User: The target is a DUF2141 domain-containing protein from Lewinellaceae, possibly a single domain of it: MLLLLFGLLVSAPAPQTVTVKVASSAPEGGVIYLAVYENADQFDEEAPAIGFTEKSAAGKATFSVKLPASGQYALAAYHDVNENGKLDKNFWGIPTEPYGFSVLPESKWRAPKFSDVSREFSPQDTQAKLELKRWKEY

The starting design is an 84-residue minibinder: GEEEEYDEEMRELLKDDDPEAVEEAKRVAERYRKRWAEEEARNNSRAYRLAKFLDFYKNLDEILDILDEYEAARGGKKKKRAAQ

Predicted starting complex, target first:
């Protein structure tokens, strides 16, 4: 039956919407920036597939993220408390505003790899929580 | 004393290090800050700015590598990191 050919066309991977809840240790307004990395090359080259912004409501924001498929993704975010469009840093280049990842890195002193901070999304696992802290809070 | 704008945790990390290592680490930090300012002047997209926030780890990695190399040259062992 020609219906069997129609079913094969539906087997392609489908986009997946996930909910990302971000909570900053700074209970202020401002803007929370969220980056989505689809693979290690994007992460290593600091070239995320997509970026989002949401207003902070007392340090909290919720993002609705449409992913191209189930799989491994790394999420990174920072709380731009003073809304200058960047993550503020002190003399040493250390962040002075809250930041964080989809998975807490083992150490704050060394750059994480994609595999250190990535996590799986699937139709059964559509939620992520990111806790943002200032560097000295880690 | 040092200005409060210096990170207290970084100050504690550096307090017993070789002064030459500390000065080299300062030069690294200054180089990265200048690079970030130049890049921000050329590109102000939110995606770019978010991506480049991870560059602070590359700066920090370079600083810590310098400190570790000086300690190894003195026969010392690597410092414990500040608490996570």

How does it sit?

Advisor: All structures and binding outcomes here are computed, not measured. The binder's third helix lays Leu50, Phe53, Leu54, Phe56 and Tyr57 across a largely hydrophobic surface that includes target Tyr33, Tyr78, Tyr99 and Phe101. All three helices meet target loop residue Trp92, and the first and third also touch target Trp109. Each trial makes swaps in the incumbent, the best binder so far.

User: Is Glu5 to Arg bad news for binding?

Advisor: Yes, predicted binding suffers badly. Glu5, in helix 1, only grazes target Asn90, and the variant cannot be placed reliably. The swap reverses a charge, but that faint contact doesn't explain the loss.

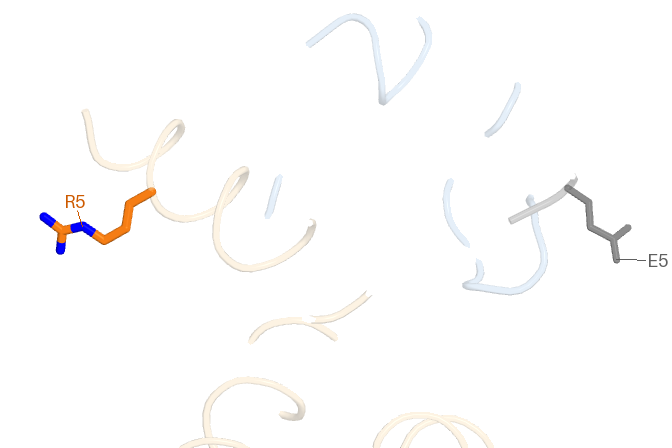
Glu5 to Arg, old side chain gray and new orange, with no target residue (otherwise blue) close enough to draw. Only one of the repeated predictions is pictured each time, with dashes for its possible hydrogen bonds; the discussion ignores those that don't recur across predictions.

User: Would ordering Asn44 to Thr give me a better binder?

Advisor: Yes, a better predicted binder, and the new incumbent. Neither side chain at this loop position steadily touches the target. Binder Leu60 gains contact with target Ile94, so the benefit may be indirect.

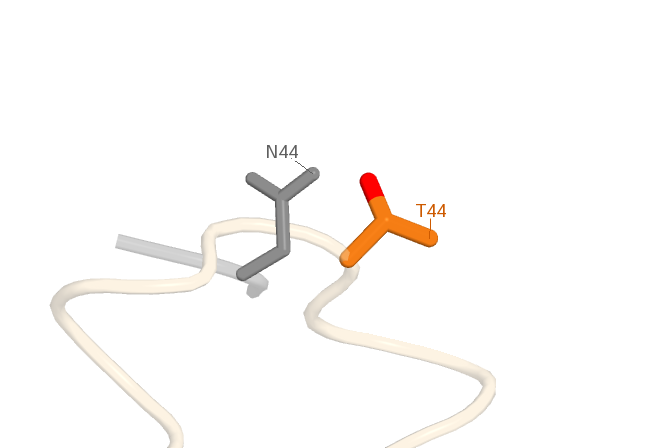
Asn44 to Thr, with no target residue nearby.

User: Is Met10 to Tyr with Asn59 to His a downgrade?

Advisor: Yes, a predicted downgrade. In helix 1, Met10 touches target Trp92, Ile94 and Trp109, whereas the stiffer tyrosine misses Trp109. In helix 3, histidine loses Asn59's hydrogen bond to the backbone of target Trp92. Either swap could be responsible.

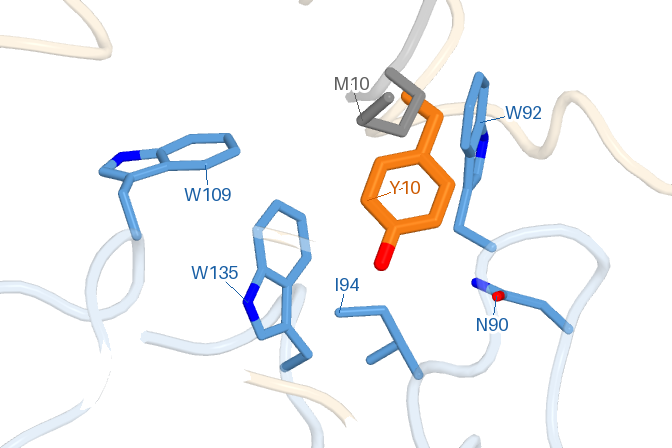
Met10 to Tyr, among target Trp92, Ile94 and Trp109.

User: Does Ala25 to Gln spell trouble?

Advisor: Yes, modelled binding falls sharply. Ala25, in helix 2, just brushes target Trp92, and no trustworthy pose emerges with glutamine. There may be room only for a small side chain.

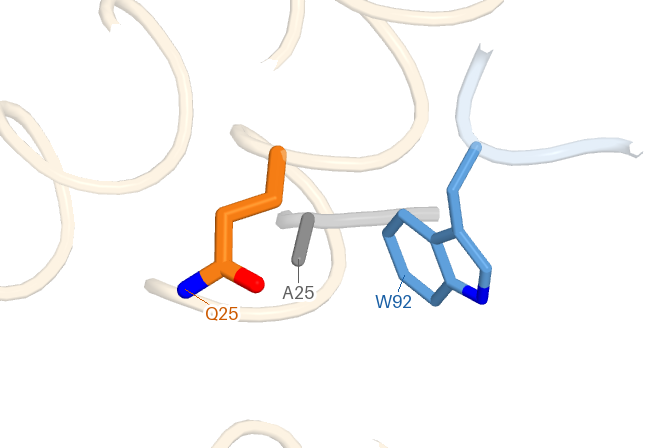
Ala25 to Gln, beside target Trp92.

User: Would Asp65 to Gly plus Gln84 to Ile get me a better binder?

Advisor: Yes, predicted binding improves, and both swaps carry forward. Helix 3 gives up Asp65's salt bridge to target Arg110. At the binder's tail, Gln84 rests against target Ser107, while isoleucine makes a backbone hydrogen bond there and adds hydrophobic contact with target Trp109. This trial alone cannot divide the credit.

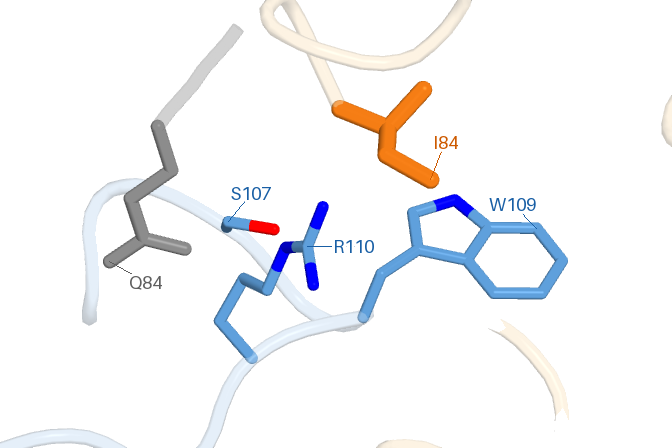
Gln84 to Ile, with target Ser107, Trp109 and Arg110.

User: Should Phe56 to Trp count as a downgrade?

Advisor: Yes, a steep one in the predictions. Phe56, in helix 3, nestles against target Pro95, Tyr99 and Trp135. The variant has no dependable pose, suggesting that the larger double ring doesn't fit.

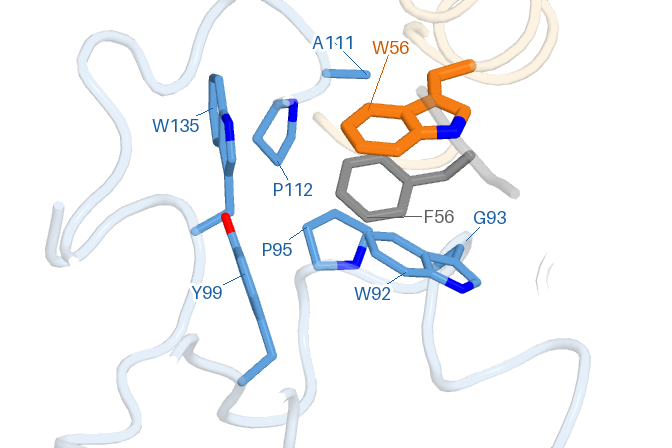
Phe56 to Trp, with target Pro95, Tyr99 and Trp135.

User: Is Glu40 to Tyr with Arg81 to Lys bad news?

Advisor: Yes, computed binding suffers greatly, and the pose becomes uncertain. Glu40, in helix 2, lies against target Lys86 and hydrogen-bonds to the backbone of target Leu87, while Arg81, in the tail, hardly reaches target Arg110. Losing an acid beside a lysine is a plausible cause, but neither swap is isolated.

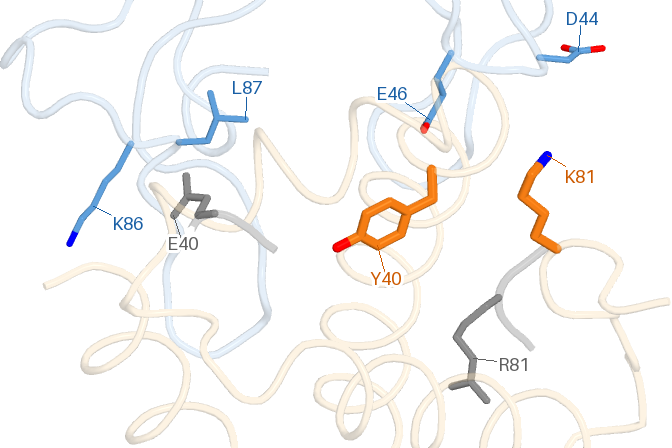
Glu40 to Tyr and Arg81 to Lys, with target Asp44, Glu46, Lys86 and Leu87.

User: Would Arg81 to Tyr improve on the incumbent?

Advisor: No, it is expected to bind worse. The glancing contact with target Arg110 becomes a backbone hydrogen bond, but helix 2 trades contacts. Despite gains there, binder Tyr32 leaves target Lys89 and Gly93, and binder Arg33 loses its hydrogen bond to target Phe91. Those losses may weigh more.

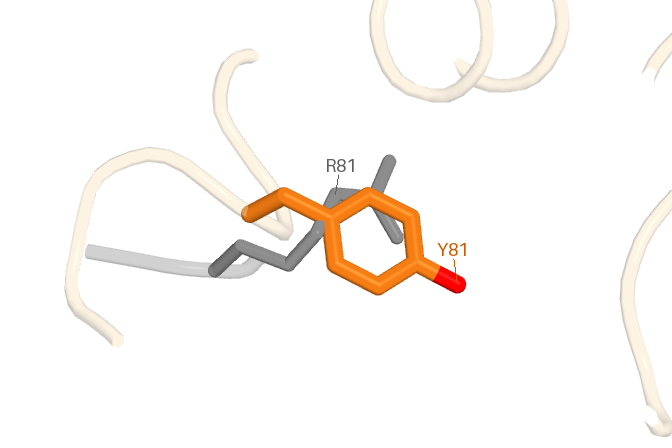
Arg81 to Tyr, with no target residue close enough to draw.

User: Is Tyr57 to Asp a step down?

Advisor: Yes, a large predicted step down. Tyr57, in helix 3, fits against target Phe101, Arg110, Ala111 and Pro112, and with aspartate the binder finds no convincing placement. A short, charged group probably cannot replace the ring's broad packing surface.

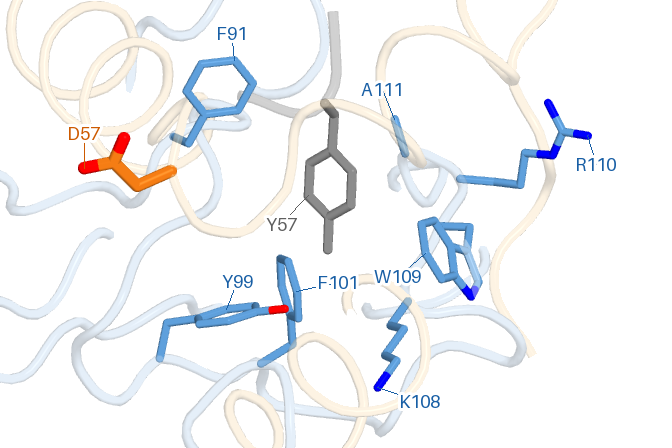
Tyr57 to Asp, with target Phe101, Arg110 and Ala111.

User: Is Arg46 to Val bad news for binding?

Advisor: No, good news: predicted binding rises, making this the incumbent. In helix 3, valine keeps arginine's contact with target Tyr33 but drops its hydrogen bond to target Thr53. A compact hydrophobic group may suit that ring better. Other contacts shift too, with binder Glu40 regaining a salt bridge to target Lys86.

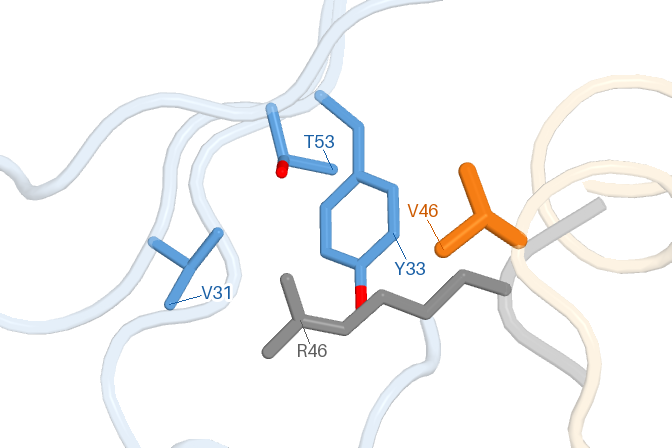
Arg46 to Val, with target Val31, Tyr33 and Thr53.

User: Would ordering Leu13 to Arg with Asp55 to Thr give me something better?

Advisor: No, a worse predicted binder. In helix 3, threonine replaces Asp55's repulsion of target Glu46 with hydrogen bonding, which looks helpful. In helix 1, arginine still touches target Trp109 but brings charge to a hydrophobic contact. That may be the cost, though the two effects aren't separated.

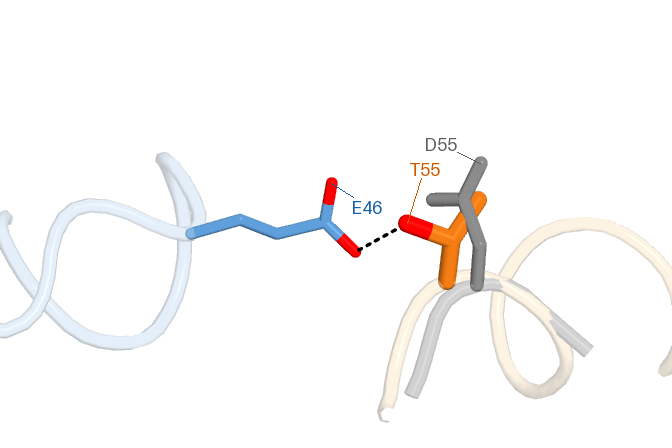
Asp55 to Thr, beside target Glu46.

User: Is returning Ile84 to Gln a downgrade?

Advisor: No, essentially a lateral move in predicted binding, so isoleucine stays. Glutamine loses the hydrogen bond to target Ser107 and the packing against target Trp109, merely skimming the surface. Those contacts seem dispensable, hinting that Asp65 to Gly drives the earlier paired gain, although it is never tried alone.

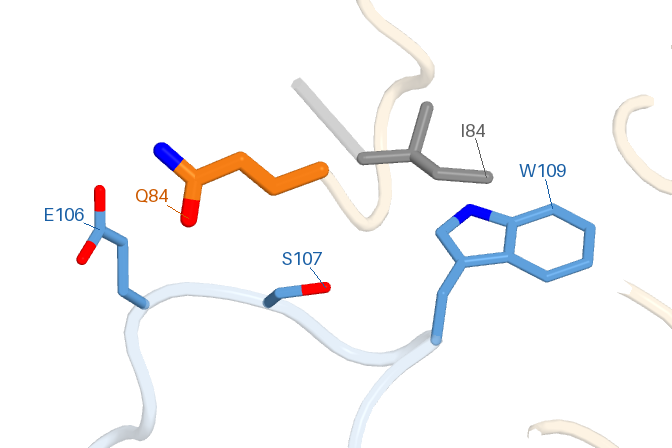
Ile84 to Gln, with target Glu106, Ser107 and Trp109.

User: Does Asp7 to Val hurt?

Advisor: Yes, modelled binding drops heavily. Asp7, in helix 1, leans on target Trp92, while valine makes no lasting target contact. Binder Lys52 also loses a salt bridge to target Glu46. Valine's branching may disturb the helix, but the contacts don't fully explain so large a drop.

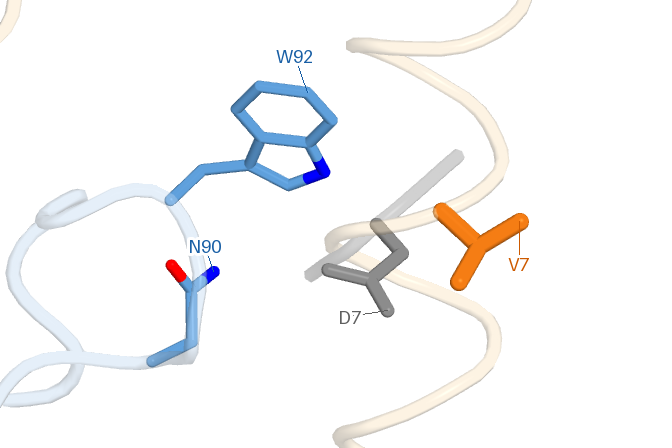
Asp7 to Val, with target Asn90 and Trp92.

User: Would Leu14 to Tyr plus Ile84 to Glu be a better order?

Advisor: No, it is predicted to bind worse. In helix 1, tyrosine keeps leucine's contact with target Trp92. Glutamate gives up target Ser107 and Trp109 and scarcely reaches target Arg110. Since glutamine is tolerated there, the new charge or the tyrosine's bulk may be responsible.

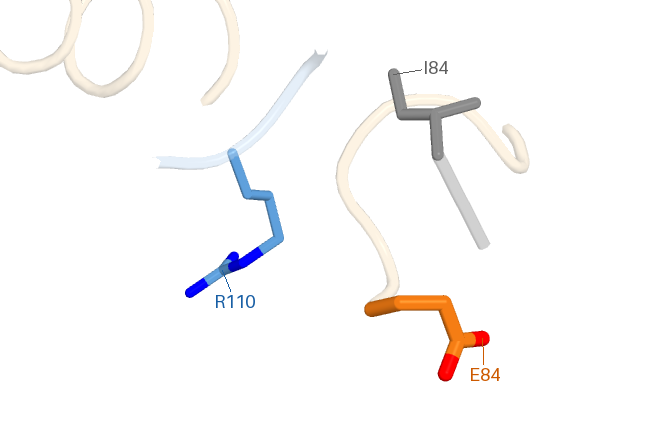
Ile84 to Glu, near target Arg110.

User: Should I consider Lys58 to Arg a downgrade?

Advisor: No, computed binding is about level, and the incumbent keeps lysine. Both side chains form a salt bridge from helix 3 to target Glu46, so either positive group seems to serve, even though binder Lys52 loses its own bridge.

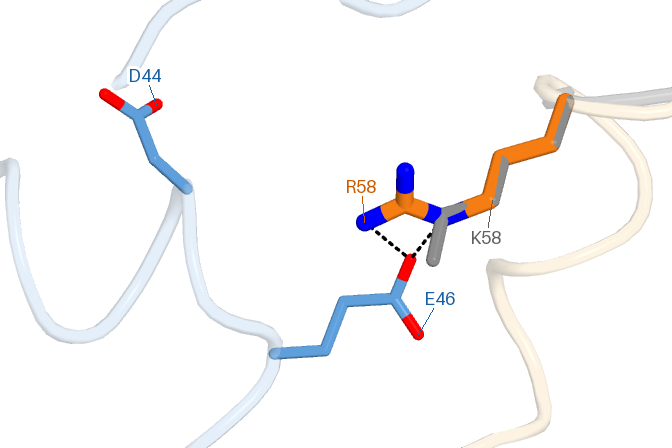
Lys58 to Arg, with target Asp44 and Glu46.

User: Is Glu9 to Phe bad news?

Advisor: Yes, predicted binding suffers. Phenylalanine preserves this helix 1 position's contact with target Trp135 but cannot make the salt bridge to target Lys108. The charge pair probably matters more than an added ring.

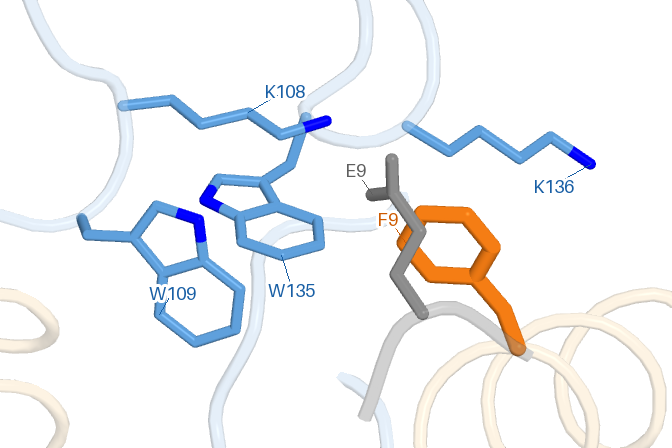
Glu9 to Phe, with target Lys108, Trp109 and Trp135.

User: Which design comes out best?

Advisor: The one carrying Asn44 to Thr, Arg46 to Val, Asp65 to Gly and Gln84 to Ile. It is predicted to bind far better than the start, with a confidently modelled interface.

Its sequence is: GEEEEYDEEMRELLKDDDPEAVEEAKRVAERYRKRWAEEEARNTSVAYRLAKFLDFYKNLDEILGILDEYEAARGGKKKKRAAI

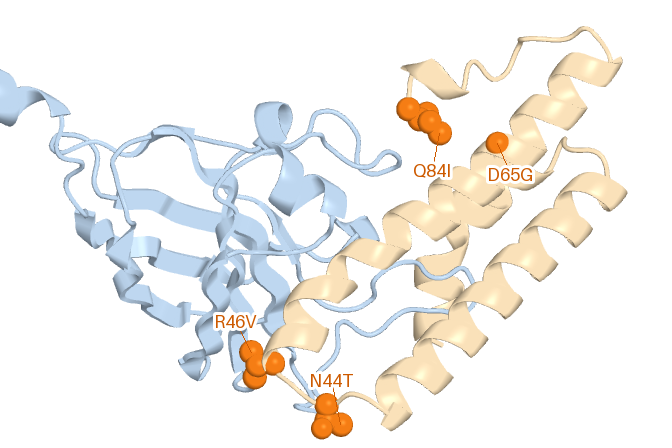
The final complex, target pale blue and binder pale orange, with side chains that differ from the start as orange spheres.

User: What does this target want from a binder?

Advisor: The predictions favor a hydrophobic face on helix 3, made of Val46, Leu50, Phe53, Leu54, Phe56 and Tyr57, covering the target's aromatic strands and adjoining loops. They prefer valine over arginine at 46, phenylalanine over tryptophan at 56, and tyrosine over aspartate at 57.

Around target Trp92 and Trp109, they favor keeping the binder's nonpolar Met10, Leu13 and Leu14 and its hydrogen-bonding Asn59, though that evidence comes from paired swaps. Single swaps support Asp7 and a small Ala25.

The favored design also pairs charges: binder Glu9 with target Lys108, binder Glu40 with target Lys86, and a positive residue at binder position 58 with target Glu46. Away from steady contacts, the predictions support Thr44 and, less directly, Gly65. They argue against enlarging snug side chains, replacing the binder's acids at 5, 7 and 9, or assuming that an extra hydrogen bond means a better design.